Biochemist: The target is tRNA threonylcarbamoyladenosine biosynthesis protein TsaE, from the Bacteroidota/Chlorobiota group.

Its sequence is: MKVYTSKSQEETIEIGKRYAADLSPGSVIGLKGNLGTGKTQFVKGIASYFHVSEIVNSPTFLIVNEYFADYGLFKGLKIFHFDLYRINNPEELTTIGFDEYINDKSSISLIEWSDIAEKYLNRHLKTVTFGYGENENERIIETE

The starting minibinder is: MKRKEFEALFRFAKLVREYAETGSLKLSEEEKEMLKEAWKKNQEEMEEFFKENGEFEIVEKMLEAIA

Computed backbone of the complex, before any changes:
Amino acid sequence: MKVYTSKSQEETIEIGKRYAADLSPGSVIGLKGNLGTGKTQFVKGIASYFHVSEIVNSPTFLIVNEYFADYGLFKGLKIFHFDLYRINNPEELTTIGFDEYINDKSSISLIEWSDIAEKYLNRHLKTVTFGYGENENERIIETE
Amino acid sequence: MKRKEFEALFRFAKLVREYAETGSLKLSEEEKEMLKEAWKKNQEEMEEFFKENGEFEIVEKMLEAIA
Repeated sequence: MKVYTSKSQEETIEIGKRYAADLSPGSVIGLKGNLGTGKTQFVKGIASYFHVSEIVNSPTFLIVNEYFADYGLFKGLKIFHFDLYRINNPEELTTIGFDEYINDKSSISLIEWSDIAEKYLNRHLKTVTFGYGENENERIIETE
Repeated sequence: MKRKEFEALFRFAKLVREYAETGSLKLSEEEKEMLKEAWKKNQEEMEEFFKENGEFEIVEKMLEAIA
């Protein structure tokens, strides 16, 4: 378990980039924290590590975005980026084929607002937790 | 790319980070040979990747330490 203090969006992105080296194929990572604590910026960092060229935005309305590593060492690696903020009950995850995404053992799944996914799966996910720090731009990021 | 190929690349990248943080690795001879093989099979792409990430000097030191 590591705890980071981020002082900017750029630092949060860099922390995500560093975290990416700890991932494995088939990783399913929960991202827990309130709005504005840096979850999507952290995903941007992970995506950049793997050379995803697409613009990374939270898929709040689409529920899931698929990114691909466009070149380099990890070319063809798929990253599934979920935002479950608007999901009210676990059965809605069946409709989007959630199991098919997270059971893909050659991909990485990053799940914002992951509590409902843990209920659906009936298990704890490896989690990164995001919070506010003492100062206005500070964020506290805790990796498991 | 097959799952096992990704696993070897991910393991390599994780060990580079561990070496950068601690200055050492405790690896079996089997693990050292796995890393050397992964490097030989992917050298051009790994060089480009780790150079872009500012980690190539660490990779060189790591490979020298396990030679």

Structural biologist: The structures and binding effects are all computed rather than measured, and may be mistaken.

Biochemist: The binder's R17, in helix 1, rests against target R18. Is R17K likely to reinforce the interaction?

Structural biologist: No, it likely undermines it, so we keep the starting design. The mutant has no reliable docked position. Perhaps lysine covers this patch less well than arginine's broad tip.

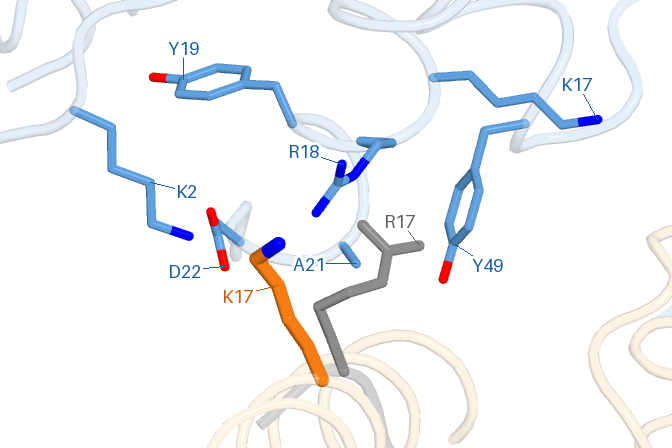
Binder edit R17K, overlaid on the earlier pose near target R18, A21 and D22, with the old side chain gray, the new orange and target residues blue. The close-ups each come from a single predicted structure, whose polar contacts are dashed; some don't hold up in repeat predictions, and the text doesn't count them.

Biochemist: Binder E21 forms a salt bridge with target K2, and binder F49, in helix 2, touches target Y49, H51, L73 and F74. Is E21K with F49Y an upgrade?

Structural biologist: No, a predicted downgrade, with no dependable placement. Charge repulsion or a poorly accommodated hydroxyl could be responsible.

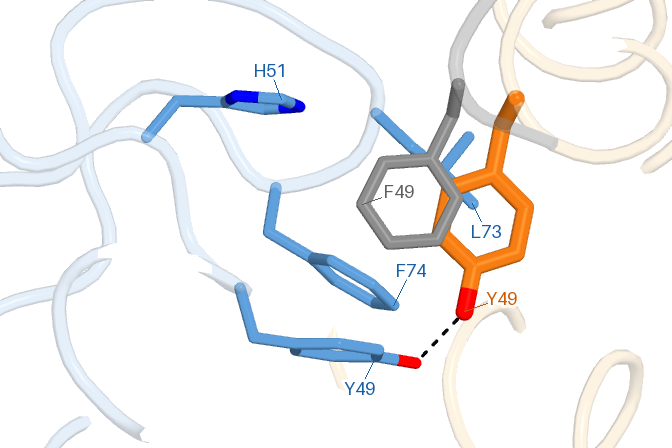
Binder edit F49Y beside target Y49, H51, L73 and F74.

Biochemist: Binder F6, in helix 1, lies against target P25, F74 and L77. Can you tell me whether F6W damages the interface?

Structural biologist: It likely benefits binding, and this becomes the working design. W6 meets target P25, G76 and L77, and binder R3 gains a hydrogen bond to the target's K105 backbone, though some packing elsewhere goes. The larger ring may fit this surface better.

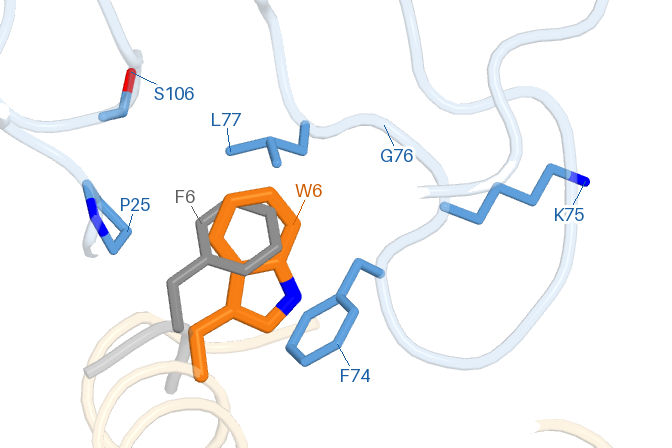
Binder edit F6W among target P25, F74, G76 and L77.

Biochemist: Binder R3 has that hydrogen bond, and binder R17 now touches target R18 and A21. Does R3Q with R17K leave affinity intact?

Structural biologist: No, predicted affinity drops. The docking is uncertain, so I can't tell which arginine is missed more.

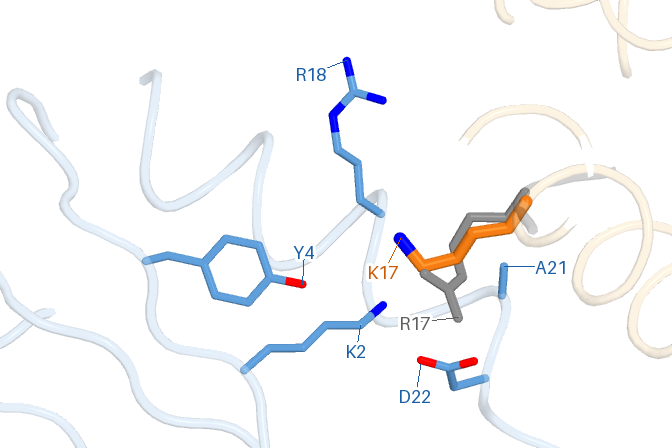
Binder edit R17K, overlaid on the earlier pose near target R18, A21 and D22.

Biochemist: Is E21K alone, replacing the salt bridge partner of target K2, likely to strengthen the interaction?

Structural biologist: No, it likely weakens it greatly, and no convincing complex emerges. Trading attraction for repulsion may be costly in this particular design.

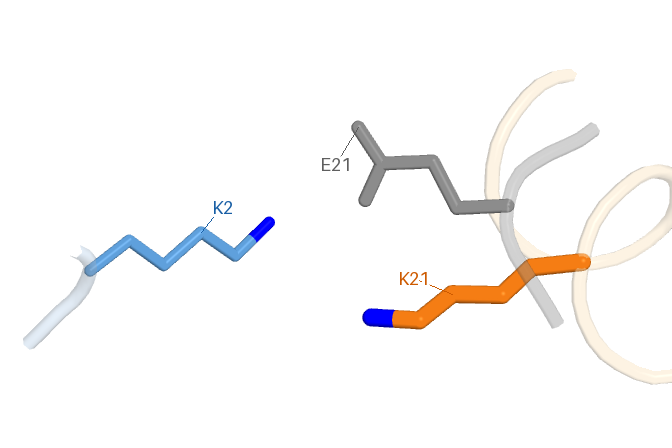
Binder edit E21K near target K2.

Biochemist: Suppose E21K comes with W6L, replacing the ring that touches target P25, G76 and L77. Is that an upgrade?

Structural biologist: No, more of a predicted sidegrade, so the working design stands. L6 touches target P25, L77 and S106, while K21 sits near the like charge of target K2. Binder E7, F10 and K14 gain packing, and binder R3 loses its hydrogen bond. That adjustment may offset the charge reversal, whose cost appears to depend on context.

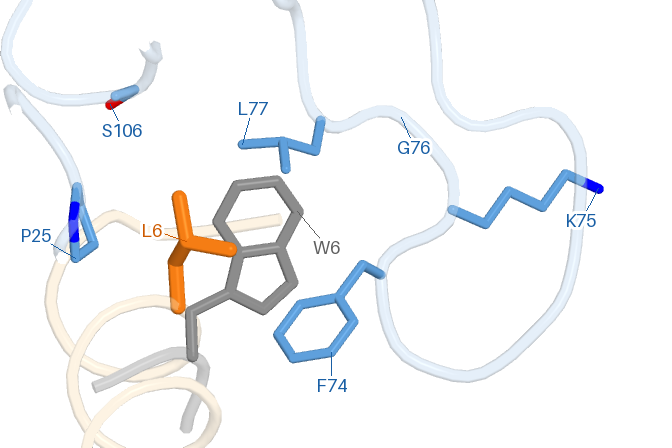
Binder edit W6L among target P25, L77 and S106.

Biochemist: Back to binder R17, against target R18 and A21. Does R17L damage the interface?

Structural biologist: Yes, binding likely suffers badly. There is no trustworthy structure to inspect, but leucine lacks the reach and polar tip this site may need.

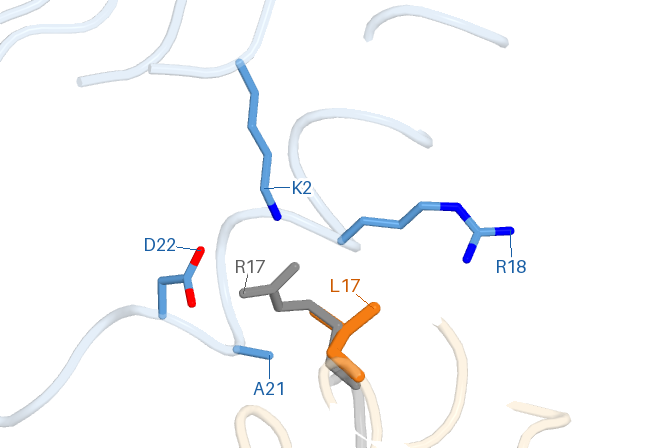
Binder edit R17L, overlaid on the earlier pose near target R18, A21 and D22.

Biochemist: M1, in the binder's opening loop, only grazes target L73. Does M1R leave affinity unchanged?

Structural biologist: No, predicted affinity actually rises sharply, and the working design takes R1. It hydrogen bonds to the target's L73 backbone. Binder W6, E7 and F10 gain packing against target S106, P25 and I108 respectively, although binder R3 loses its hydrogen bond. The new arginine plausibly anchors the start of helix 1.

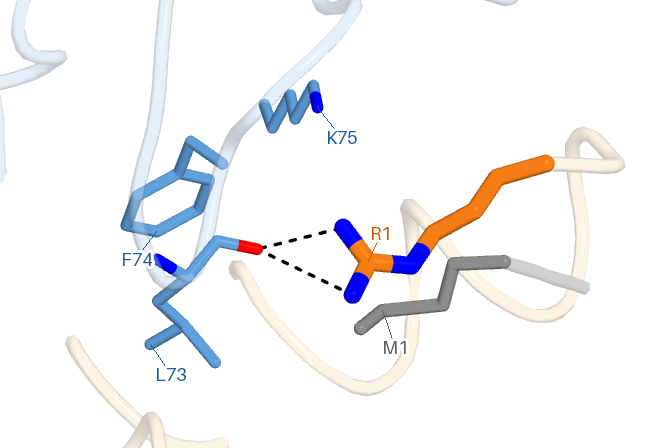
Binder edit M1R beside target L73, F74 and K75.

Biochemist: Binder R3 now leans on target K105, while binder R17 hydrogen bonds to the target's R18 backbone and touches its A21. Is R3E with R17M likely to reinforce the interaction?

Structural biologist: No, it likely undermines it severely. The contacts with target K105 and A21 survive, but the hydrogen bond goes. That loss could matter, as could the removal of positive charge; neither edit is isolated.

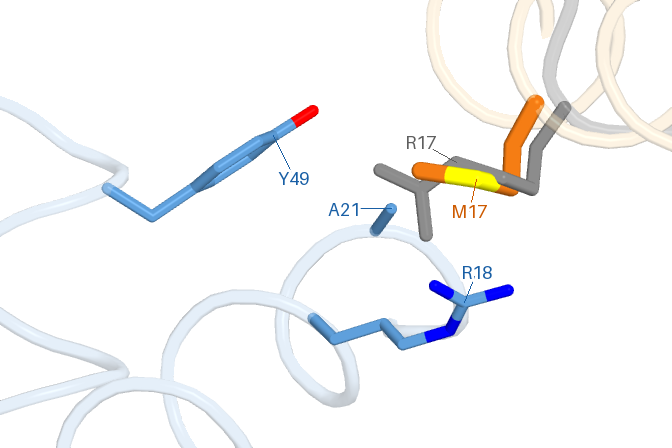
Binder edit R17M near target R18, A21 and Y49.

Biochemist: Binder M46, in helix 2, sits against target L73. Is M46W an upgrade?

Structural biologist: No, a large predicted downgrade, without a credible binding arrangement. A rigid, bulky ring may not fit where flexible methionine does.

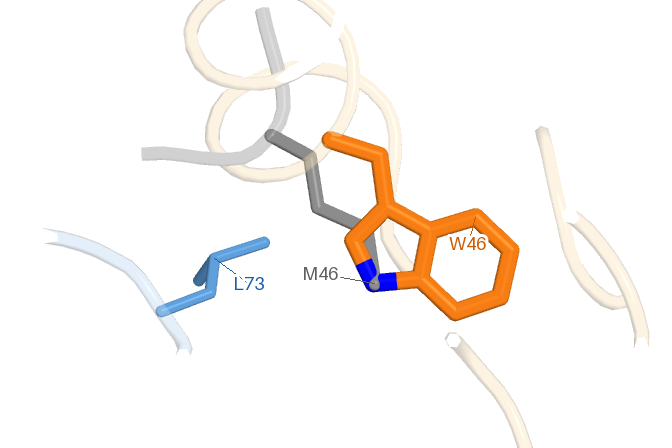
Binder edit M46W beside target L73.

Biochemist: Binder E45 also touches target L73, and binder R17 still holds the target's R18 backbone. Would R17K with E45D harm the interface?

Structural biologist: No, the pair likely benefits binding, and both join the working design. D45 still touches target L73. Binder K17 keeps the backbone hydrogen bond and adds a salt bridge to target D22, despite the positive target K2 nearby. That bridge may help, but R17K fares worse in the earlier mutants, so any benefit could depend on D45 or R1.

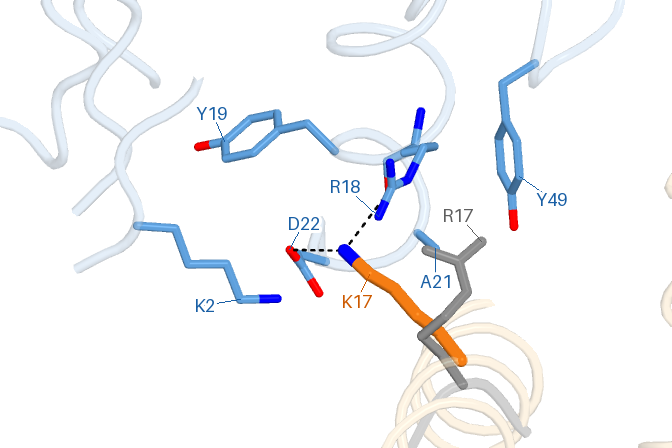
Binder edit R17K near target K2, R18, A21 and D22.

Biochemist: Binder F10, in helix 1, nestles among target L23, S24, P25, F50, F74, L77 and I108, and binder E21 pairs with target K2. Does F10L with E21R preserve affinity?

Structural biologist: No, predicted affinity falls steeply, and the binder's position becomes unclear. Leucine may underfill the hydrophobic pocket, and arginine may repel target K2.

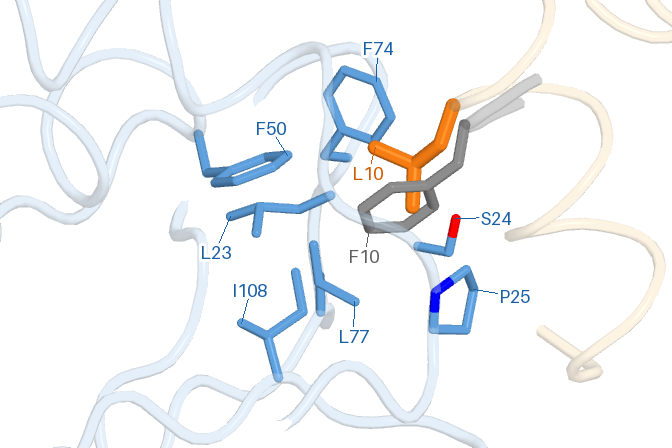
Binder edit F10L among target L23, P25, F50, F74, L77 and I108.

Biochemist: Binder E55, in helix 3, makes no lasting target contact. Is E55L likely to strengthen the interaction?

Structural biologist: No, it likely leaves it as is, and the edit isn't kept. Leucine doesn't engage the target either, which probably explains it.

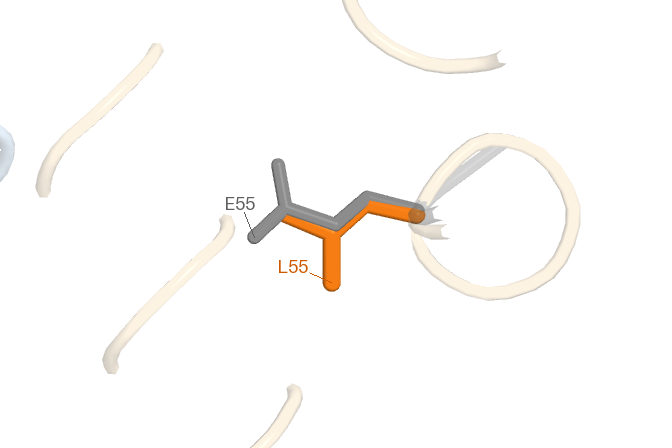
Binder edit E55L, with no target residue close enough to draw.

Biochemist: Binder L9, in helix 1, touches target L73, and binder E52, in helix 2, just brushes target H51. Is L9W with E52L an upgrade?

Structural biologist: No, a major downgrade in the prediction. W9 reaches target L73 and F74, and L52 rests on target H51. However, binder R1 loses its hydrogen bond, W6 leaves target P25, and D45 leaves target L73. The added bulk may gain local contact by displacing established anchors.

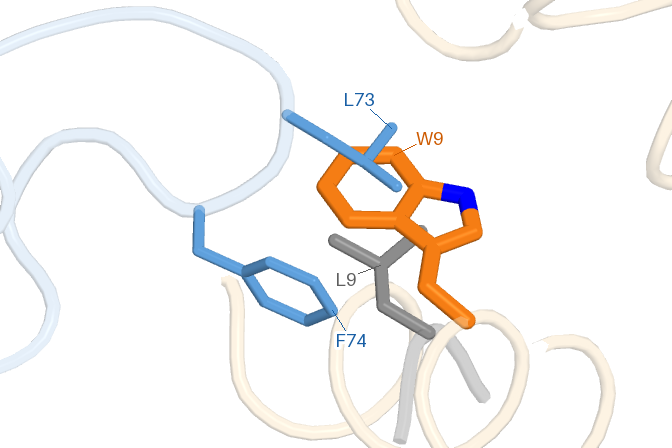
Binder edit L9W beside target L73 and F74.

Biochemist: With binder F10 in its pocket and E52 skimming target H51, does F10T with E52P damage the interface?

Structural biologist: Yes, binding likely suffers heavily, and the mutant can't be placed reliably. Small, polar threonine probably suits the pocket poorly, and proline may disrupt helix 2. Either could suffice.

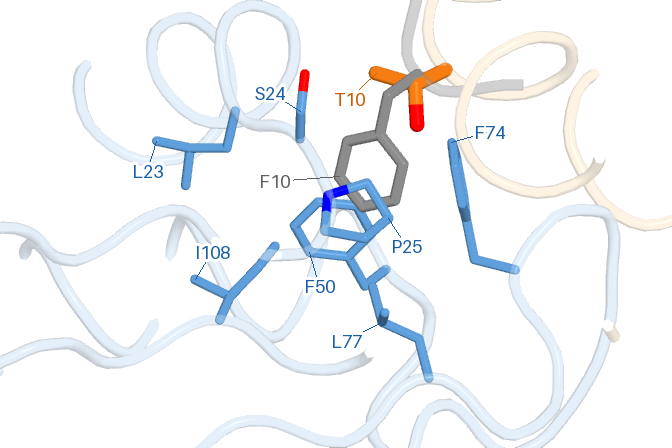
Binder edit F10T among target L23, P25, F50, F74, L77 and I108.

Biochemist: Binder L15, in helix 1, has no consistent target contact, while binder N53, in helix 2, scarcely reaches target K17 and Y49. Does L15V with N53R leave affinity where it is?

Structural biologist: No, predicted affinity increases, and both edits are kept. R53 lies against target Y49, while V15 stays out of the interface. Arginine's reach and liking for aromatic rings offer an explanation, though an indirect effect of valine remains possible.

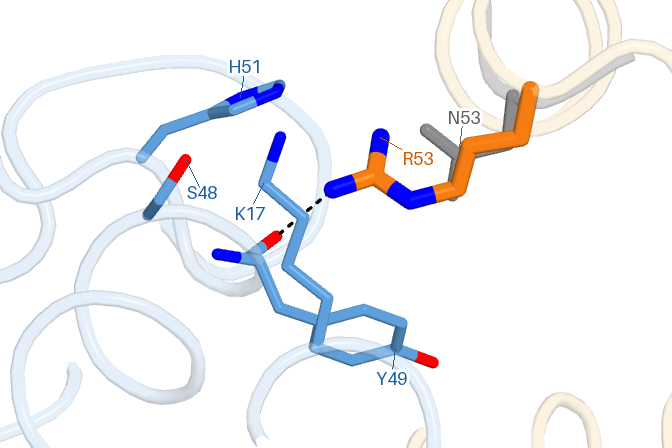
Binder edit N53R near target K17, S48, Y49 and H51.

Biochemist: Which design comes out best overall?

Structural biologist: The one carrying M1R, F6W, L15V, R17K, E45D and N53R. It is predicted to bind far better than the start, with a confidently modelled interface.

Its sequence is: RKRKEWEALFRFAKVVKEYAETGSLKLSEEEKEMLKEAWKKNQEDMEEFFKERGEFEIVEKMLEAIA

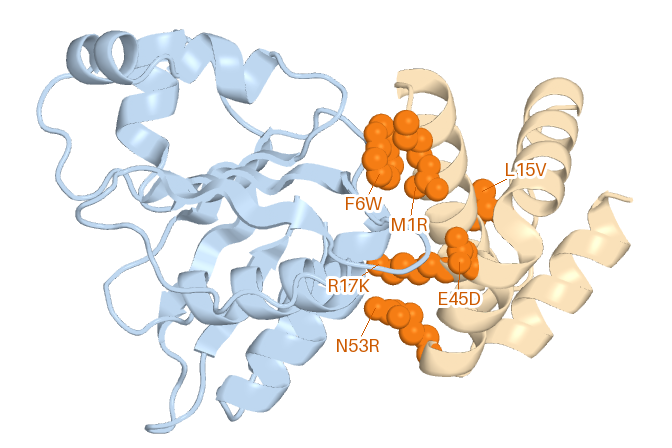
The whole final complex, with the target pale blue, the binder pale orange and side chains that differ from the start as orange spheres.

Biochemist: So what does this target want from a binder?

Structural biologist: The predictions favor an aromatic core. Binder F10 fills the pocket around target L23, F50 and I108, W6 covers target P25 and L77, and F49 meets target Y49, H51 and F74. Binder L9 and M46 add moderately sized hydrophobic side chains against target L73.

Around that core, they favor long, charged side chains. Binder R1, bonded to the target's L73 backbone, gives the clearest single gain. Binder position 17 does best with a positive hydrogen bond donor near target R18 and D22, with context deciding between lysine and arginine. Binder E21 pairs with target K2 and R18 in the final model. Binder D45 and R53 are supported only as parts of paired edits.

They argue against tryptophan at binder position 46, leucine at 17 and, usually, positive charge at 21. Shrinking binder F10 or enlarging binder L9 also looks risky, though that evidence comes only from combined edits.